The target surface covered by the binder was a largely helical, hydrophobic face, with charged side chains and loops around its rim. It belonged to a Crp/Fnr family transcriptional regulator from Fusobacteriaceae.

Target sequence: MGKIHLKAHKKYYLLEDKFFIVKSGKVVTKSIAANGKVISNNTCLREGELVFNCFKFLSNGEMDFPEIQMEIEALEETILEEFVFCKKGIVNNEIYKNVFLHLVQKVAIELLYQLYDTKGYILMILKLYANSKGIFNKKEIKPENFNVGKTQFYKIYLHLKNEEYLIEEHGEVYLNLLKIDNYLLELEC

Our 84-residue minibinder met that face through its first and fourth helices.

Starting sequence: NKKRNLFLMSIIIDIIQIFRELFENGEDSEESKELKEKAKNLMVKAAKILGDDDIVEEAEEAEDAEDLMEVLMKLMFAVKKEIQ

This is the structural model for those sequences.
């Protein structure tokens, strides 16, 4: 298993279908197309968080993204440890379970961003964080990870609260799942 | 079309929530068996909407959570192809 040591502000470029865990420090990432354009930004990833090229993962060798690379920039001295995705150990290993969930959630967020208008996108993300009763802890909201400007996110979030798509009580967010699902159904029409 | 893709993503979100709950329980519990069956049924539904008979077969043959995880990855990849 390999470790990568990055001094502050150093960049590492990941083209391969590899996964890393931030062992210490923090990074910011970008997905860069072959023409040099930034096609997806991620925000800061900290200790315990997964770093991987989601476009390469989704491509799986046959898609139009063989040249999409991830730029990983250390914001401070950072150690990345290579993580080998192992199908057989995932259910019985807490680290692998958390990595799998972050992986599928990250992939889902990227797909939702492509499909929905901003309001629908944010509603689906809120559903993704909620349990089956539509409840989640407010601290779990990290706008920097949603491909939406922080100001735009909170503007829409406030609007959703004022329109009673959700309420906040004692640090918990309670979604009005029926109202949300009716809105999403109307988008399908 | 866009409507179908929205519905597929709704199913995928439901499946992800089932995995979250599944990982909170022991693999051999009765709750885990119900969750696996629910996830399997949703995966078959999504695969049929996509018309992907190979994914339908893999979902129906899945026995443990690891099998279902692989099916979910294949479903997400198939939906990505549809969106493009």
């Amino acid at each position: 298993m390999g470790k990568i040591h990055l001094k502050a502000h150093k960049k590492y470029y990941l083209l391969e279908d590899k996964f890393f865990i931030v062992k210490s420090g923090k990074v910011v990432t970008k997905s860069i197309a072959a023409n040099g354009k930034v096609i997806s930004n991620n925000t800061c990833l900290r200790e315990g968080e997964l770093v991987f090229n989601c476009f390469k993962f989704l491509s799986n060798g046959e898609m139009d993204f063989p040249e999409i690379q991830m730029e990983i920039e250390a914001l401070e001295e950072t150690i990345l440890e290579e993580f080998v995705f192992c199908k057989k150990g995932i259910v019985n290993n807490e680290i692998y379970k958390n990595v799998f969930l972050h992986l599928v959630q990250k992939v889902a967020i990227e797909l939702l961003y492509q499909l929905y208008d901003t309001k629908g996108y944010i509603l689906m993300i809120l559903k993704l964080y909620a349990n089956s009763k539509g409840i989640f802890n407010k601290k779990e909201i990290k706008p920097e990870n949603f491909n939406v400007g922080k100001t735009q996110f909170y503007k829409i979030y406030l609007h959703l609260k004022n329109e009673e798509y959700l309420i906040e009580e004692h640090g918990e967010v309670y979604l009005n799942l029926l109202k949300i699902d009716n809105y999403l159904l109307e988008l399908e029409c | 079309n866009k409507k179908r893709n929205l519905f597929l993503m709704s199913i995928i979100i439901d499946i992800i929530q089932i995995f979250r709950e599944l990982f909170e329980n022991g693999e051999d519990s009765e709750e885990s068996k119900e969750l696996k069956e629910k996830a399997k049924n949703l995966m078959v539904k999504a695969a049929k909407i996509l018309g992907d008979d190979d994914i339908v077969e893999e979902a129906e043959e899945a026995e443990d959570a690891e099998d279902l995880m692989e099916v979910l990855m294949k479903l997400m990849f198939a939906v990505k192809k549809e969106i493009q």

Every structure, and every gain, loss or tie you will encounter, was computed rather than measured. Each trial mutated the baseline, the best design up to that point. Mutated positions are the binder's, and the residues they touch are the target's.

## Trial 1

We began with aspartate 64 to threonine, in a loop without steady target contact, and glutamate 66 to aspartate, where glutamate lay against Lys88 and hydrogen-bonded to its backbone. The predicted bond with the target was far weaker than the baseline's. Neither new residue held a contact, so aspartate was probably too short.

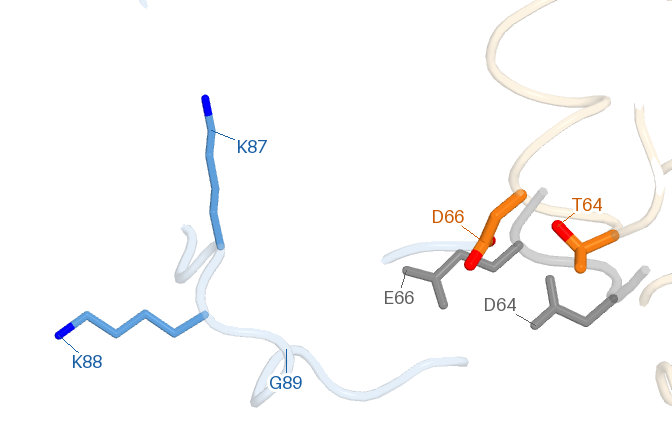
Glutamate 66 to aspartate and aspartate 64 to threonine, with target Lys87, Lys88 and Gly89; old side chains are gray, new ones orange and target residues blue. Here and below, any dashes link polar atoms that lie close in one sampled model; only those that persist from model to model count as bonds in the text.

## Trial 2

Next came lysine 3 to glutamate, serine 10 to methionine and glutamine 84 to serine. Lysine rested on Glu188, serine grazed Met124, and glutamine had no steady partner. The computed verdict was strongly unfavorable. Methionine reached Asp181 and Leu184, but the new glutamate sat beside Glu188, suggesting charge repulsion.

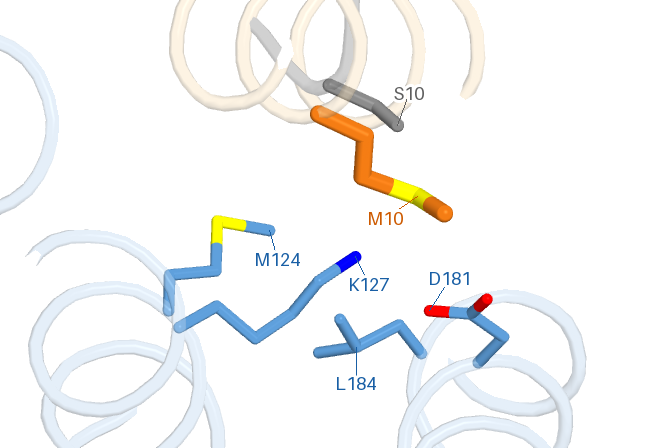
Serine 10 to methionine, with target Met124, Asp181 and Leu184.

## Trial 3

Isoleucine 16 to threonine and leucine 72 to tyrosine changed two residues touching Val104, which also met Leu128 and Phe100, respectively. Predicted affinity fell sharply. Those contacts survived, but both mutations brought hydroxyls into greasy surroundings, where shedding water may have been costly.

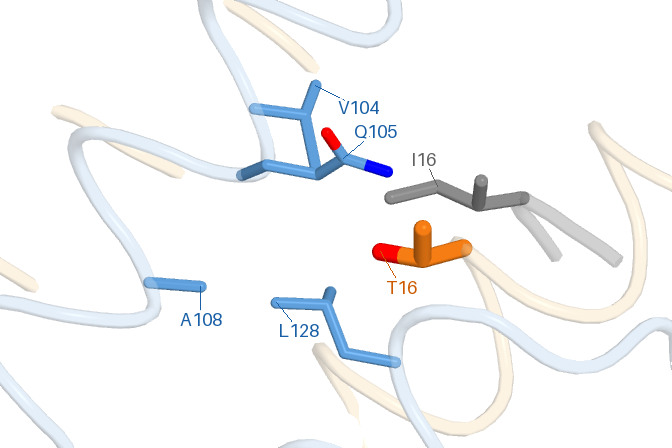
Isoleucine 16 to threonine, with target Val104 and Leu128.

## Trial 4

We paired lysine 3 to glutamine, beside Glu188, with glutamate 27 to histidine, in a loop brushing Val91 and Asn92. The mutant was expected to bind far less avidly. Histidine settled on Val91 and glutamine shifted to Leu187. Losing positive charge near Glu188 may have mattered.

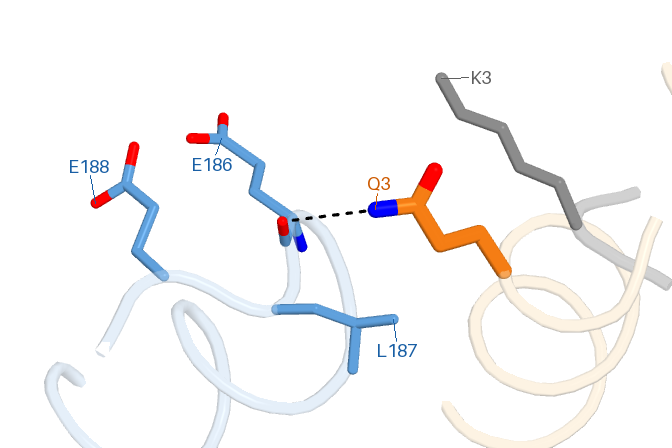
Lysine 3 to glutamine, with target Leu187 and Glu188.

## Trial 5

Helix 4 received methionine 73 to lysine, lysine 80 to isoleucine and isoleucine 83 to alanine. The originals touched, in order, Phe57 and Phe100, Phe65 and Leu111, and Leu111 and Leu115. Against the baseline, predicted affinity showed a large loss. No reliable pose emerged, leaving no contacts to explain why.

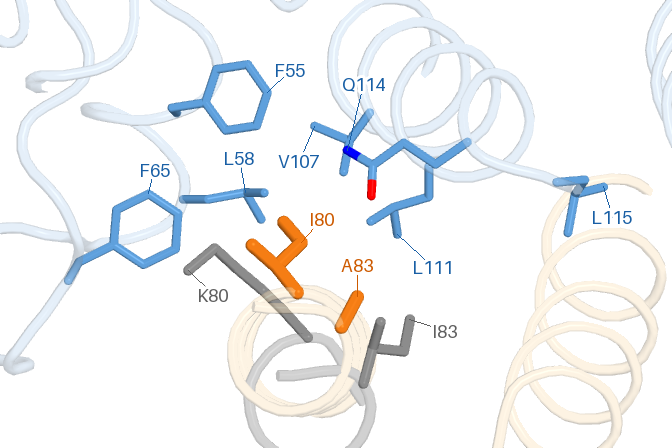
Lysine 80 to isoleucine and isoleucine 83 to alanine, with target Phe65, Leu111 and Leu115.

## Trial 6

Here we combined asparagine 5 to leucine, phenylalanine 19 to proline and methionine 69 to leucine. Asparagine touched Leu115, phenylalanine Phe100, and methionine both Ile90 and Phe100. The modelled bond was much weaker, and the binder's placement was uncertain. Proline was the natural suspect, since it removes an aromatic ring and disrupts helices.

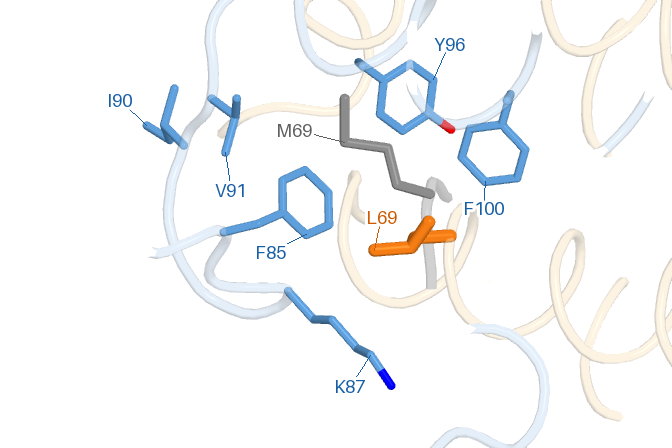
Methionine 69 to leucine, with target Ile90 and Phe100.

## Trial 7

Methionine 73 to tryptophan, against Phe57 and Phe100, accompanied lysine 80 to valine, against Phe65 and Leu111. The prediction was heavily unfavorable. Tryptophan added Phe85, Leu103 and Val104, and valine added Leu58, so the contacts offered no clear explanation. Touching more need not mean fitting better.

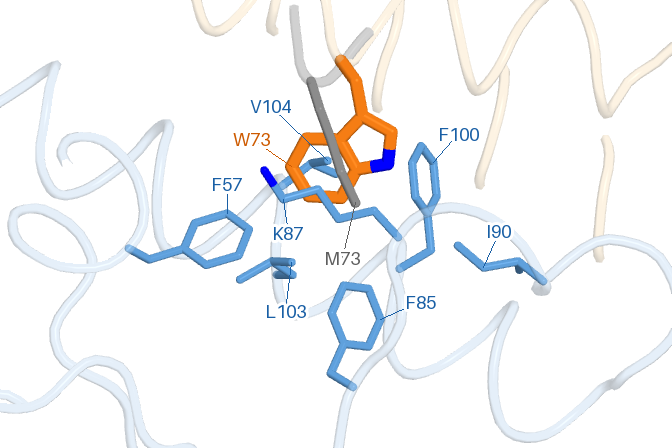
Methionine 73 to tryptophan, with target Phe57, Phe85 and Phe100.

## Trial 8

We tried leucine 6 to phenylalanine, isoleucine 13 to glutamate and lysine 81 to aspartate. Leucine touched Leu115, Tyr116 and Leu187, isoleucine touched Met124 and Leu128, and lysine had no steady partner. Computed affinity dropped steeply. Phenylalanine gained neighbors, but glutamate merely skimmed Leu112, its charge probably unsuited to that hydrophobic patch.

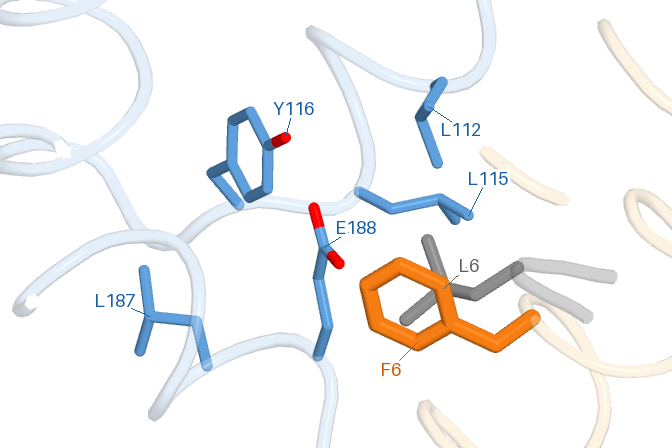
Leucine 6 to phenylalanine, with target Leu115, Tyr116 and Leu187.

## Trial 9

This trial joined glutamine 17 to tyrosine, methionine 73 to tryptophan and isoleucine 83 to leucine. Glutamine hydrogen-bonded to the backbone of Lys127 and Ala130, methionine met Phe57 and Phe100, and isoleucine met Leu111 and Leu115. The mutant was predicted to bind less avidly. Tyrosine traded those hydrogen bonds for packing on Lys127 and Ser132, tryptophan lost Phe57, and leucine lost Leu115. Several costs may have accumulated.

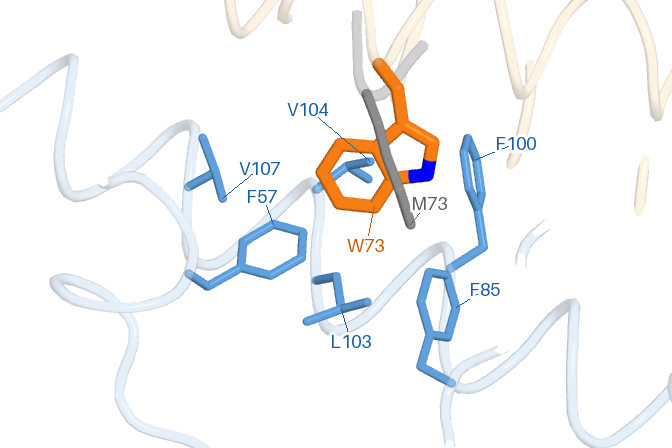
Methionine 73 to tryptophan, with target Phe100, Leu103 and Val104.

## Trial 10

Lysine 81 to valine and glutamine 84 to leucine replaced residues without steady contacts. Relative to the baseline, predicted affinity barely changed, and we kept neither. Valine stayed free and leucine only grazed Lys37, Ile39 and Gln114, presumably burying little surface.

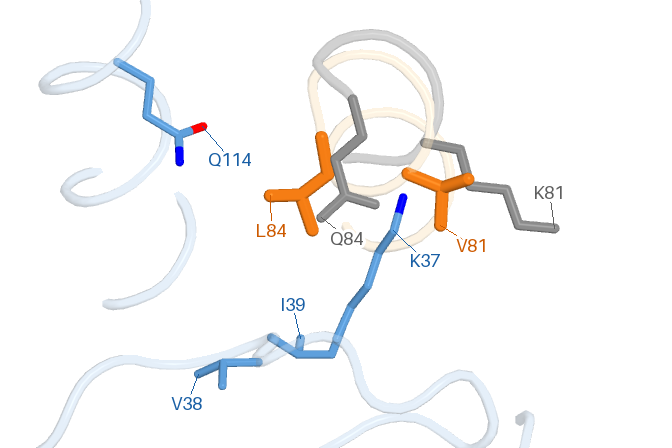
Glutamine 84 to leucine and lysine 81 to valine, with target Lys37, Ile39 and Gln114, the old binder overlaid on the new pose.

## Trial 11

Leucine 6 to valine shortened the residue against Leu115, Tyr116 and Leu187, while arginine 20 to glutamine replaced one hydrogen-bonding to the backbone of Leu128 and Ala130. The predicted bond was weaker. Valine kept only Tyr116, and glutamine lay on Leu101 without those hydrogen bonds, so both may have lacked reach.

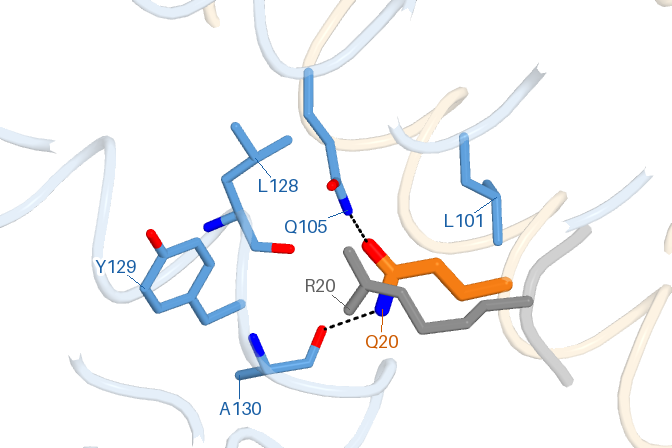
Arginine 20 to glutamine, with target Leu101, Leu128 and Ala130.

## Trial 12

Then came serine 10 to arginine, where serine grazed Met124, and lysine 80 to histidine, against Phe65 and Leu111. The computed call was favorable, and this pair became the baseline. Arginine stretched along Met124, Leu184 and Leu185 and formed a salt bridge with Glu188, while histidine added Phe55. Charge pairing and ring packing could both have helped.

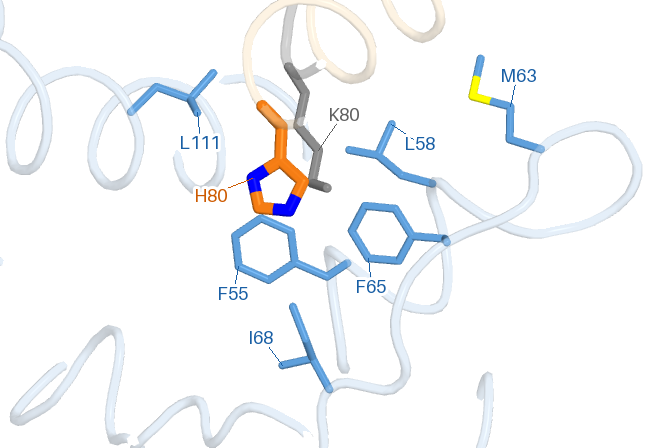
Lysine 80 to histidine, with target Phe55, Phe65 and Leu111.

## Trial 13

We made phenylalanine 7 to lysine, arginine 10 to tyrosine and phenylalanine 23 to tyrosine. Position 7 touched Glu188, arginine salt-bridged to it, and position 23 met Lys97, Phe100 and Leu101. Predicted affinity decreased greatly, with no dependable pose. Removing the salt bridge was one possible cause.

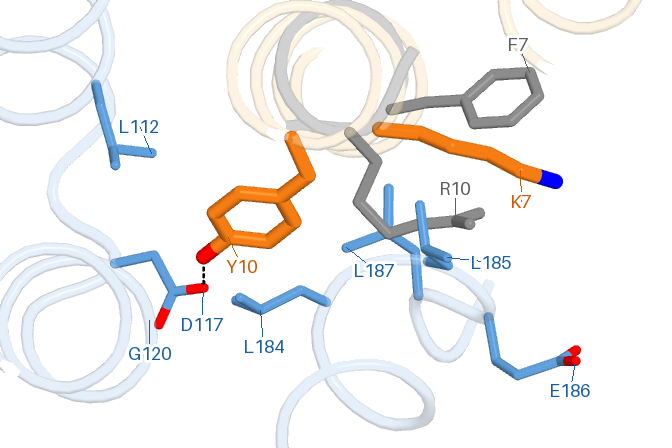
Arginine 10 to tyrosine and phenylalanine 7 to lysine, with target Leu184, Leu185 and Leu187.

## Trial 14

Asparagine 5 to leucine, against Leu115, came with phenylalanine 7 to arginine, against Glu188. The mutant was expected to bind about as the baseline did, and was set aside. Both positions kept their partners, and arginine formed no new salt bridge, suggesting tolerant edge sites.

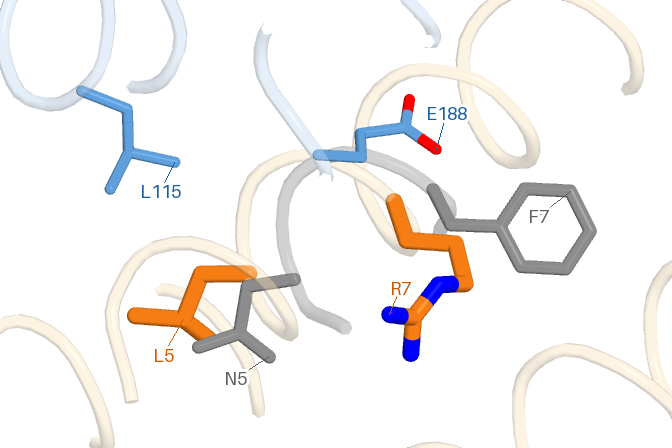
Asparagine 5 to leucine and phenylalanine 7 to arginine, with target Leu115 and Glu188.

## Trial 15

We combined lysine 2 to arginine, glutamine 17 to leucine and methionine 73 to leucine. Lysine brushed Leu115, glutamine bonded to the backbone of Lys127 and Ala130, and methionine now touched Leu58 and Phe100. Predicted affinity showed a gain over the baseline, and all three were carried forward. Arginine hydrogen-bonded to Leu115's backbone, binder Leu17 covered Leu128, and binder Leu73 met Phe57 and Phe100. Better hydrophobic fit plausibly contributed, though no mutation was tested alone.

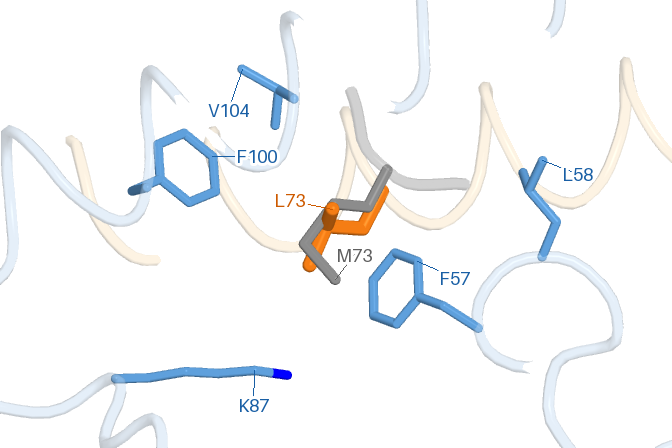
Methionine 73 to leucine, with target Phe57 and Phe100.

## Trial 16

Leucine 6 to aspartate, against Leu115, Tyr116 and Leu187, accompanied glutamate 27 to leucine, against Val91. The modelled bond was far weaker, and no pose could be trusted. A carboxylate among hydrophobic residues, near Glu188, seemed the likelier problem.

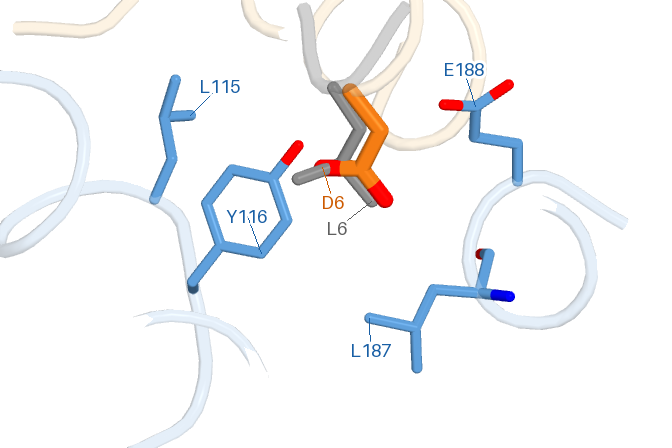
Leucine 6 to aspartate, with target Leu115, Tyr116 and Glu188, the variant overlaid on the earlier pose.

## Trial 17

Leucine 6 to glutamine revisited that site, alongside leucine 73 to lysine, against Phe57 and Phe100. The computed call was roughly neutral, so the baseline stood. Glutamine kept Tyr116 and hydrogen-bonded to Leu115's backbone. Lysine lay along both phenylalanines and bonded to Asn60. Each polar tip found a partner, which perhaps offset its burial.

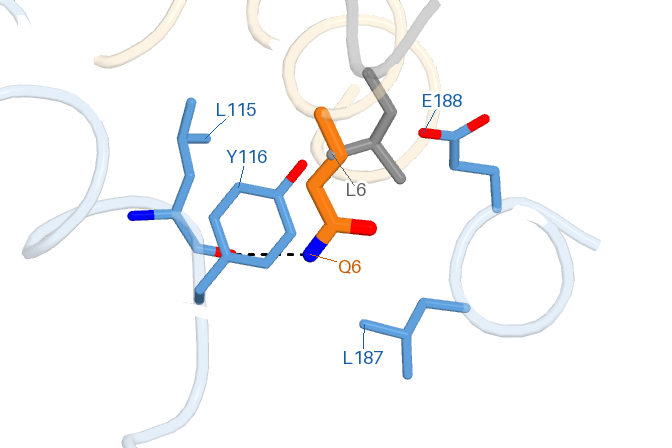
Leucine 6 to glutamine, with target Leu115 and Tyr116.

## Trial 18

Arginine 10 to tryptophan replaced a salt-bridge partner of Glu188, and glutamate 66 to tryptophan replaced a residue hydrogen-bonding to the backbone of Gly89 and Ile90. Predicted affinity fell a long way. The first tryptophan spread over Met124, Leu184 and Leu185 and bonded to Asp181, while the second met Tyr96. Apparently this could not repay the lost polar interactions.

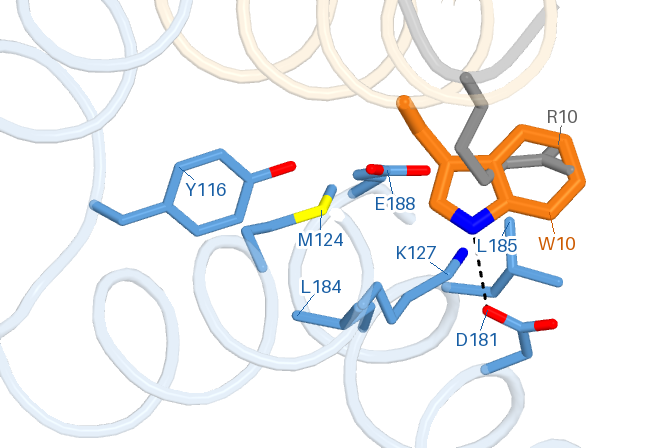
Arginine 10 to tryptophan, with target Met124, Asp181 and Glu188.

## What the target favored

The best design came from trial 15 and was predicted to bind far better than the start, with a confidently modelled interface. It carried the new binder residues Arg2, Arg10, Leu17, Leu73 and His80.

Final sequence: NRKRNLFLMRIIIDIILIFRELFENGEDSEESKELKEKAKNLMVKAAKILGDDDIVEEAEEAEDAEDLMEVLLKLMFAVHKEIQ

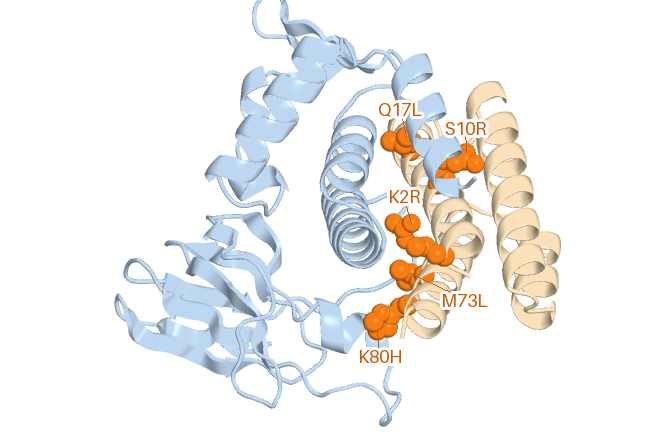
The final complex, with the target pale blue, the binder pale orange and the side chains changed from the start as orange spheres.

Because mutations came in groups, these lessons remain inferences. The predictions favored a hydrophobic center, with binder Met9, Ile13, Ile16, Leu17, Phe19, Phe23, Met69, Leu72 and Met76 covering the target face from Phe100 to Leu128. Binder positions 6 and 73 suited leucine, yet together tolerated long polar residues that found hydrogen bonds. Histidine at 80 fitted beside target Phe65 and Leu111.

Around the rim, they favored polar reach: binder Lys3 and Arg10 near target Glu188, binder Arg2 and Arg20 bonding to target backbone, and binder Glu66 at the target's Lys88 to Ile90 loop. They disfavored designs with acids at binder positions 3, 6 or 13, hydroxyls at 16 and 72, proline in the first helix, shortened side chains at 20 or 66, or bulky aromatics at 10, 66 or 73.